# Substitutions in a nanobody against ribonuclease P protein component 4

The target was ribonuclease P protein component 4 from the Asgard group.

Target sequence: MSLKRRREQNKIKKIALERITILLTRADAIYKTDQELALRYGQLARKIAMKARVKIPPKWRVRFCRNCKSFLYPGITARVRLKKSSTHSRLLYTCLLCNERGKRAKVIKPPSEKKT

Starting nanobody, numbered sequentially along the chain: EVQLVESGGGVVQPGGSLRLSCAASGFTFRYYLMYWYRQAAGIERELIAAIIPNGKTDYVDSVKGRFTISRDNSENTMYLQMNSLRAEDTGLYYCARGVLGNYDDFIRNPPIDSWGQGTLVTVSS

Here is the predicted structure of the unmutated complex.
């Protein structure tokens, strides 16, 4: 791959990540008032990530179901439960579209650090 | 616009079979619970079958073992395969879309936000 083509690919990926960020931020802002548009934004963000071969930013990655690849909205399309271990707490996201088979666990700071 | 268009209704003899289709458009079909209802003359619409996005299904007792609900999310279409039809199955069959969410108890008192116009099924000799 030439240097010119590598620079162009990096530019395409940067633009894609910016668009994904905008779409998912908007989806979170509107999902209570326009659920259908929020669903479309989540689908589009995933399509952009696939086409540009970029990973969804870590901030939102836990929000995508491993099985059906849907962007999940807590309390609507995902159930969120606190899972405790001896010294750690995690938020466990369960995809309700997949009826608990597409769950994704997110490790969060221990409760003492998060002031819980 | 949300559109639900039923097809496949007709006249069939007792013991026969029909396959109904519901073509959906105007929304992100694969995210929604979908339902079949039916209405005989002089009676309220009754829920008969439900299917959630992942394909899990449930049925009322009167159709269990005879009817099969299915969906094709790539074609935005839901189906109802009706076997061993009886005279009491005669009625207008409706496709319905549930509200987004609440996937855990989806057959009891489902909240419906959109309806098709219906397709007529007549079971007679």
């Amino acid at each position: 791959m030439s240097l010119k083509r590598r620079r162009e690919q990096n530019k395409i990926k940067k633009i894609a990540l910016e668009r994904i960020t905008i779409l998912l931020t908007r989806a979170d802002a509107i999902y209570k008032t326009d659920q259908e548009l929020a669903l479309r934004y989540g689908q589009l963000a995933r399509k952009i990530a696939m086409k540009a071969r970029v990973k969804i930013p870590p901030k939102w990655r836990v929000r995508f179901c491993r099985n059906c690849k849907s962007f999940l909205y807590p309390g609507i399309t995902a159930r969120v439960r606190l899972k405790k271990s001896s010294t750690h707490s995690r938020l466990l996201y369960t995809c309700l579209l997949c009826n608990e088979r597409g769950k994704r666990a997110k490790v969060i700071k221990p409760p003492s650090e998060k002031k819980t | 616009e949300v559109q639900l268009v039923e097809s496949g209704g007709g006249v069939v003899q007792p013991g026969g079979s029909l396959r109904l289709s519901c073509a959906a458009s105007g929304f992100t079909f694969r995210y929604y619970l979908m339902y079949w209802y039916r209405q005989a003359a002089g009676i309220e619409r009754e829920l008969i079958a439900a299917i959630i996005p992942n394909g899990k299904t449930d049925y009322v007792d009167s159709v269990k073992g005879r009817f099969t609900i299915s969906r094709d999310n790539s074609e935005n279409t839901m189906y109802l395969q009706m076997n061993s039809l009886r005279a009491e199955d005669t009625g207008l069959y409706y496709c319905a879309r549930g509200v987004l969410g609440n996937y855990d108890d989806f057959i009891r008192n489902p909240p419906i936000d959109s309806w098709g116009q219906g397709t007529l099924v007549t079971v007679s000799s």

Every structure and outcome described here was predicted by computation rather than measured.

## CDR1 and its neighbouring loops

The first step put phenylalanine in place of the binder's Tyr31 and alanine in place of Gly101, and was predicted to destabilize the complex greatly. Tyr31, in CDR1, had rested against the target's Leu39, Gln43, Ser70 and Leu97, while Gly101, in CDR3, only grazed the target's Ile76. The variant could not be placed reliably on the target. Either the missing hydroxyl or a less flexible CDR3 may have been responsible.

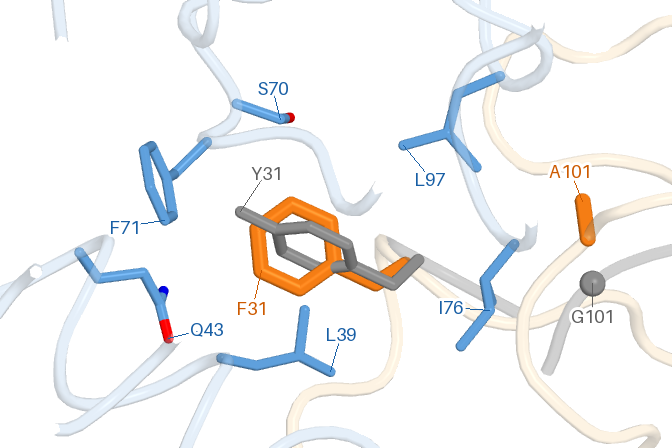
Phenylalanine in place of Tyr31 and alanine in place of Gly101, with old side chains gray, new ones orange, and target residues including Leu39, Ile76 and Leu97 blue. Here and below, any dashes link polar atoms that lie close in one sampled model; the text goes by what most predictions agree on, which may be fewer bonds.

Proline in place of Leu33 (CDR1), with phenylalanine in place of Leu100 (CDR3), left predicted binding about the same, so the starting design remained the running best. Neither residue at position 33 made a lasting target contact. Phe100 lay against the target's Gln35, Leu39, Ile76 and Thr77, as leucine had, suggesting that the larger hydrophobic group found nothing extra. The binder's Asp104 lost its salt bridge to the target's Arg79.

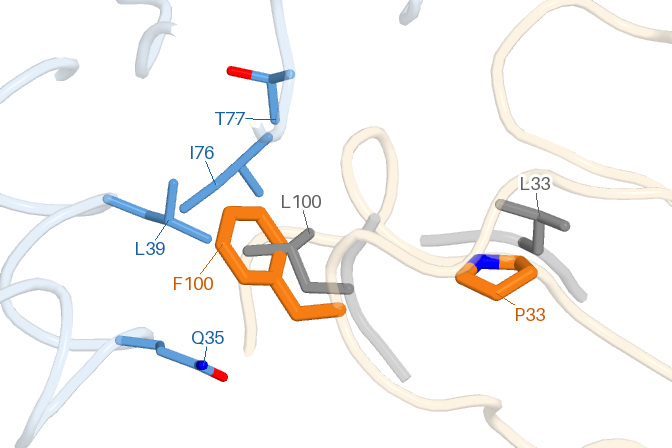
Phenylalanine in place of Leu100 and proline in place of Leu33, with target Gln35, Leu39, Ile76 and Thr77.

With asparagine in place of Thr28 in CDR1, the modelled interface deteriorated. Threonine had sat against the target's helical Glu36, hydrogen bonding to it through both backbone and side chain. Asparagine can also donate hydrogen bonds, but the variant had no dependable placement, so threonine's particular geometry probably mattered.

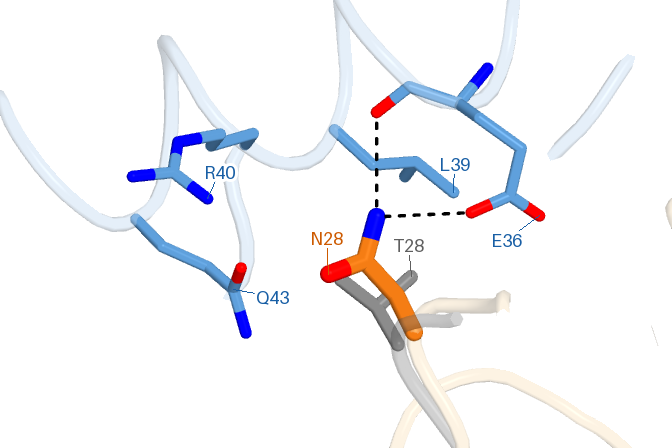
Asparagine in place of Thr28, with target Glu36, Leu39, Arg40 and Gln43.

Isoleucine in place of Tyr31 and serine in place of Asn102 (CDR3) were together predicted to impair binding severely. No clear binding mode emerged. Because Asn102 had only brushed the target's Ile76, loss of the broad aromatic ring was the likelier cause, though this step did not separate the two.

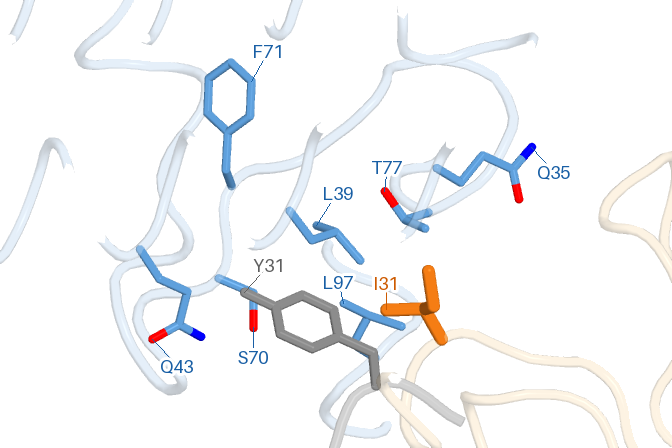
Isoleucine in place of Tyr31, with target Leu39, Gln43, Ser70 and Leu97.

The next step introduced asparagine in place of Tyr32 (CDR1) and threonine in place of Ile52 (CDR2), and the modelled interface deteriorated sharply. Tyr32 had hydrogen bonded to the target's Glu36 and leaned on its Leu39, whereas Ile52 scarcely reached its Asn99. The variant's position was uncertain, but asparagine was plausibly too short to do both of tyrosine's jobs.

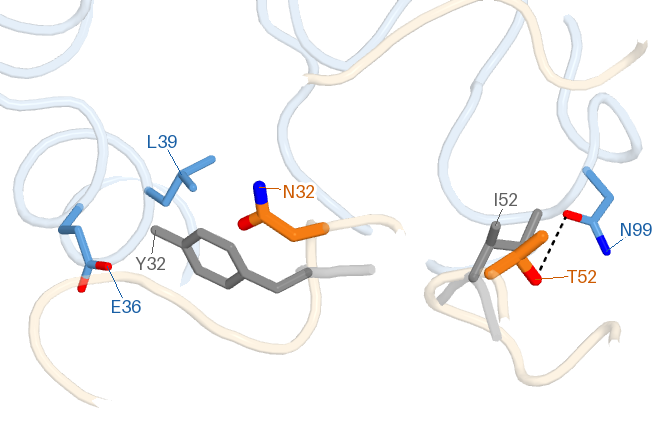
Asparagine in place of Tyr32 and threonine in place of Ile52, with target Glu36, Leu39 and Asn99.

Aspartate in place of Tyr32, combined with proline in place of Asp104 (CDR3), was predicted to destabilize the complex strongly. The chains found no convincing arrangement. Aspartate would bring negative charge toward the target's Glu36, and proline could not keep the salt bridge to its Arg79, so either could account for the loss.

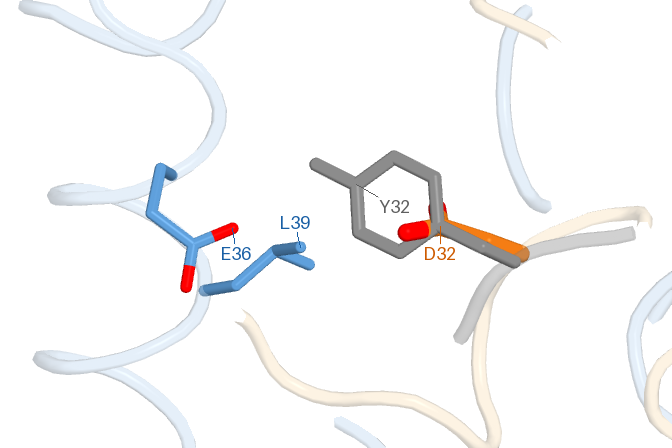
Aspartate in place of Tyr32, overlaid on the earlier design's pose, with target Glu36 and Leu39.

## CDR2 and CDR1 along the target's loops

Histidine in place of Lys56 in CDR2 made little difference to predicted binding and was not kept. Both side chains only skimmed the target's Asn99, as expected of a peripheral position. The binder's Asn54 lost its backbone hydrogen bond with the target's Leu97 and its packing against Cys98, at no evident cost.

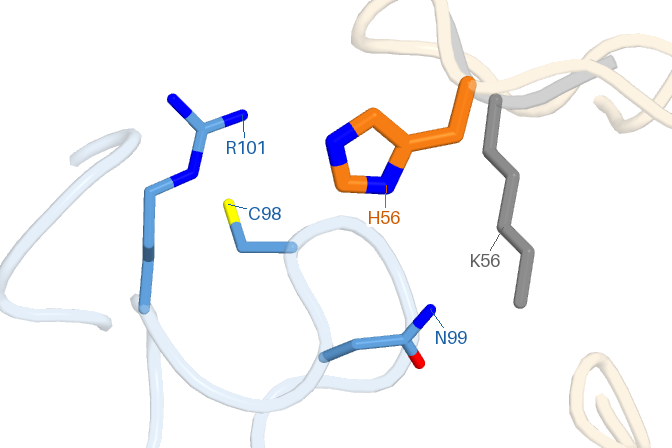
Histidine in place of Lys56, with target Cys98, Asn99 and Arg101.

Threonine in place of Tyr31 was predicted to impair binding greatly. The variant could not be docked with confidence, and this time the loss could be assigned to position 31 alone. A small, branched side chain presumably could not span the target's surface from helical Leu39 to Ser70 and Leu97 in the loops.

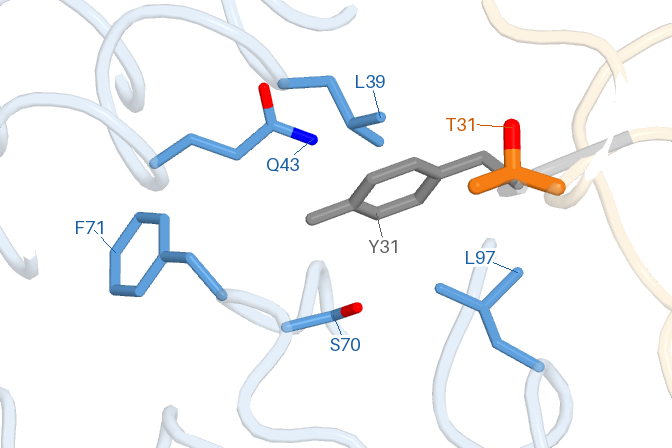
Threonine in place of Tyr31, with target Leu39, Ser70, Phe71 and Leu97.

With serine in place of Asn54 (CDR2) and phenylalanine in place of Gly101, the modelled interface deteriorated severely. Asn54 had hydrogen bonded to the target's backbone at Leu97 and Cys98 and rested against the latter. Serine may have lacked the reach, or phenylalanine may have crowded CDR3; without a trustworthy placement, the cause stayed open.

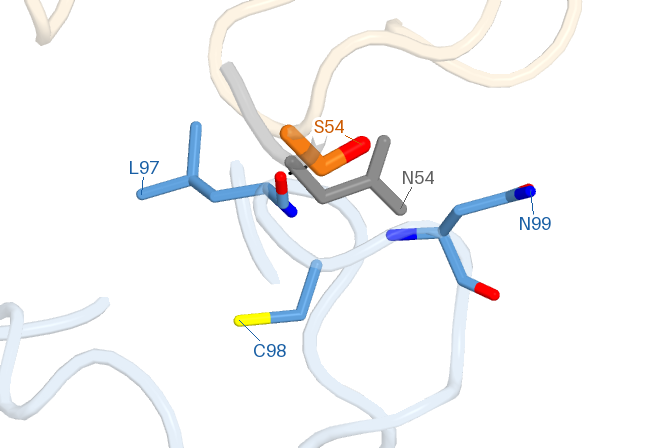
Serine in place of Asn54, with target Leu97, Cys98 and Asn99.

Histidine in place of Arg30 (CDR1) and arginine in place of Lys56 were predicted to improve binding, and this variant became the running best. Like Arg30, His30 hydrogen bonded to the target's Ser70, but it also met Gln43 through packing and a hydrogen bond. The binder's Tyr31 gained a hydrogen bond to the backbone of the target's Phe71. Arg56 made no persistent contact, so a closer fit of CDR1 seemed the likelier explanation, although neither substitution was tested alone.

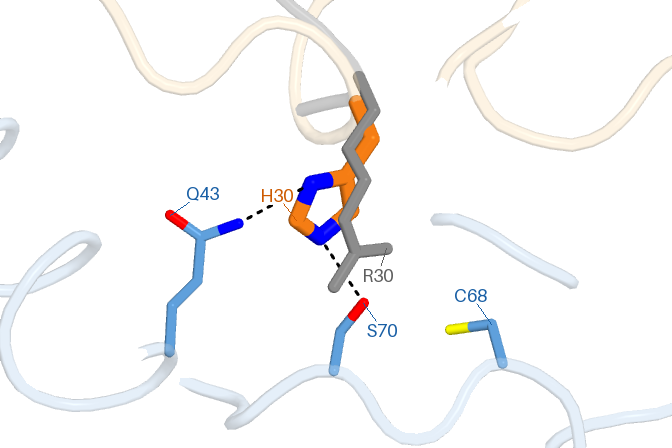
Histidine in place of Arg30, with target Gln43, Cys68 and Ser70.

Tyrosine in place of Asn54 was predicted to stabilize the complex and was carried forward. In the running best, Asn54 had lain against only the target's Cys98. Tyr54 covered Cys68, Leu97 and Cys98 and made a backbone-to-backbone hydrogen bond with Leu97, so a broad ring apparently suited this largely nonpolar patch. The binder's Ile52 and Arg56 also settled against the target's Asn99, while Asp104 came near the target's similarly charged Glu100.

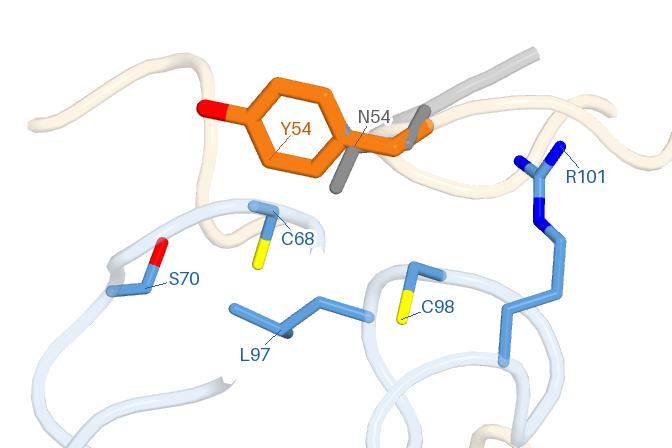
Tyrosine in place of Asn54, with target Cys68, Leu97 and Cys98.

With lysine in place of Ile52 and glutamate in place of Asp104, the modelled interface improved, and both joined the running best. Ile52 had contacted the target's Cys98 and Asn99, whereas Lys52 only grazed Asn99. Glu104 kept the salt bridge to the target's Arg79 and stayed close to its Glu100, and the binder's Thr28 lost contact with the target's Leu39. These contacts did not explain the gain.

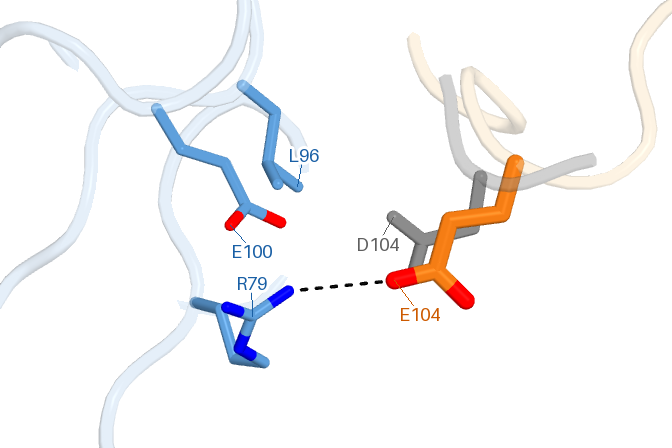
Glutamate in place of Asp104, with target Arg79, Leu96 and Glu100.

## Around the target's Glu36, Leu39 and Leu97

Lysine in place of Tyr32 was predicted to destabilize the complex greatly. Tyrosine had hydrogen bonded to the target's Glu36, and although lysine might have paired with that acid, no reliable arrangement was found. The position appeared to need a hydroxyl held on a rigid ring more than a complementary charge.

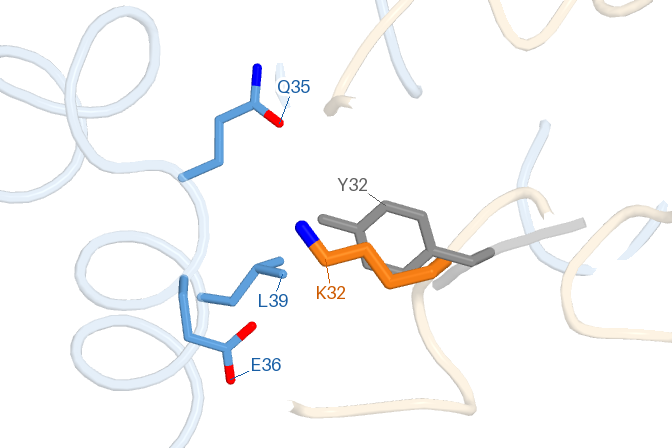
Lysine in place of Tyr32, with target Gln35, Glu36 and Leu39.

Leucine in place of Pro53 in CDR2 caused a large deterioration of the modelled interface. Proline had nestled against the target's Leu97, and the variant had no well-defined position. Since leucine is also hydrophobic, proline's compact shape or its restraint of the loop was probably what counted.

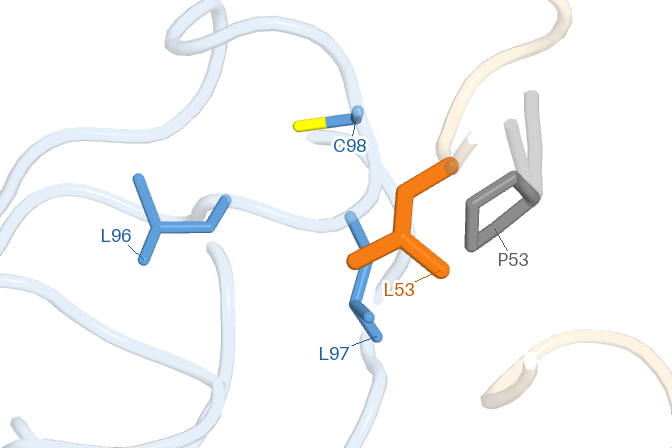
Leucine in place of Pro53, overlaid on the earlier design's pose, with target Leu96, Leu97 and Cys98.

Arginine in place of His30, together with phenylalanine in place of Leu100, was predicted to impair binding severely. Arg30 kept the hydrogen bond to the target's Ser70 and added one to the backbone of Cys68. Phe100 retained leucine's contacts except that with the target's own Tyr31. The binder's Thr28 regained the target's Leu39, but the binder's Tyr31 and Tyr54 lost packing against Phe71 and Leu97, respectively. Both incoming residues had been tolerated in earlier designs, so their effect seemed to depend on the surrounding sequence.

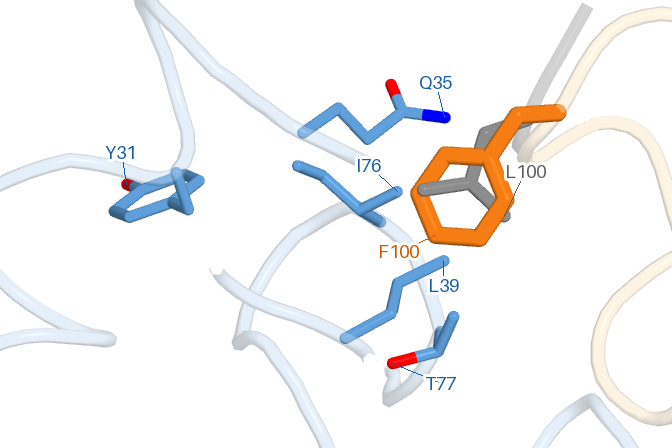
Phenylalanine in place of Leu100, with target Tyr31, Gln35, Leu39, Ile76 and Thr77.

With asparagine in place of Pro53, the complex was predicted to be much less stable. Asn53 still lay against the target's Leu97, so the contacts offered no explanation. That both a polar and a hydrophobic replacement fared poorly suggested a role for proline in shaping CDR2.

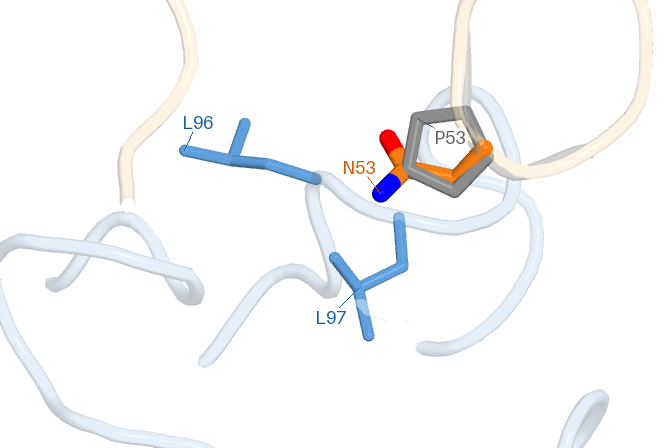
Asparagine in place of Pro53, with target Leu96 and Leu97.

Isoleucine in place of the binder's Tyr31 and arginine in place of Tyr32 made the modelled interface deteriorate greatly. Ile31 reached the target's Leu39 and Leu97 but gave up Ser70, Thr77 and Phe71, including the backbone hydrogen bond. Arg32 hardly met the target's Glu36. The binder's His30 and Leu100 also lost their hold on Ser70 and Leu39, respectively. New contacts from Thr28, Leu100 and Glu104 to the target's Leu39, Tyr73 and Leu96, in that order, evidently did not compensate.

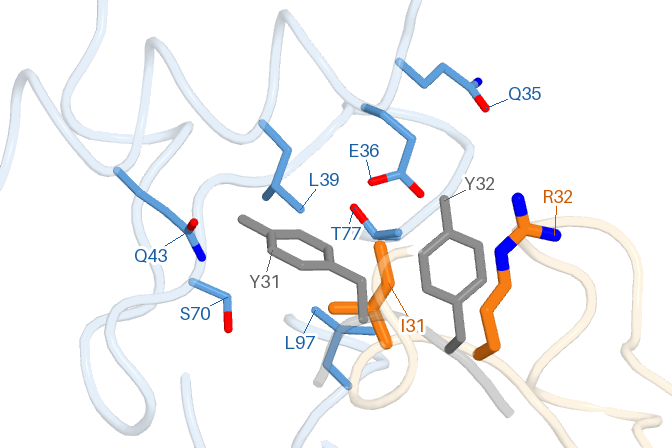
Isoleucine in place of Tyr31 and arginine in place of Tyr32, with target Glu36, Leu39, Ser70 and Leu97.

## The interface as a whole

The best design carried His30, Lys52, Tyr54, Arg56 and Glu104. It was predicted to bind far better than the starting nanobody, with moderate confidence in the modelled interface.

Final sequence: EVQLVESGGGVVQPGGSLRLSCAASGFTFHYYLMYWYRQAAGIERELIAAIKPYGRTDYVDSVKGRFTISRDNSENTMYLQMNSLRAEDTGLYYCARGVLGNYEDFIRNPPIDSWGQGTLVTVSS

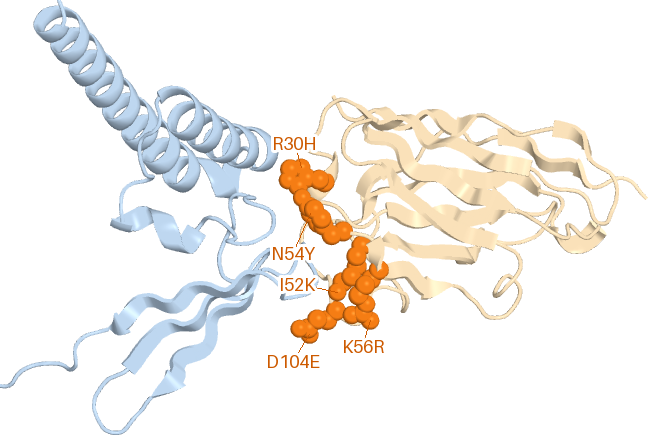
The final complex, with the target pale blue, the binder pale orange and side chains that differ from the start as orange spheres.

In CDR1, the predictions favored tyrosine at binder position 31, spanning the target's Leu39, Phe71 and Leu97 and hydrogen bonding to the Phe71 backbone. They also favored Thr28 and Tyr32 as hydrogen-bond partners for the target's Glu36, and His30 for its Ser70. In CDR2, they preferred a rigid Pro53 and an aromatic Tyr54 against the target's patch around Leu97.

In CDR3, the favored design kept hydrophobic Leu100 against the target's Leu39 and Ile76, and an acid at position 104 paired with its Arg79. The binder's Tyr103 covered the target's Thr77, Leu96 and Leu97 but was never varied.

The predictions argued against smaller or charged replacements for the two CDR1 tyrosines, against asparagine at position 28, and against giving up Pro53. Positions 52 and 56, beside the target's Asn99, appeared more open to change.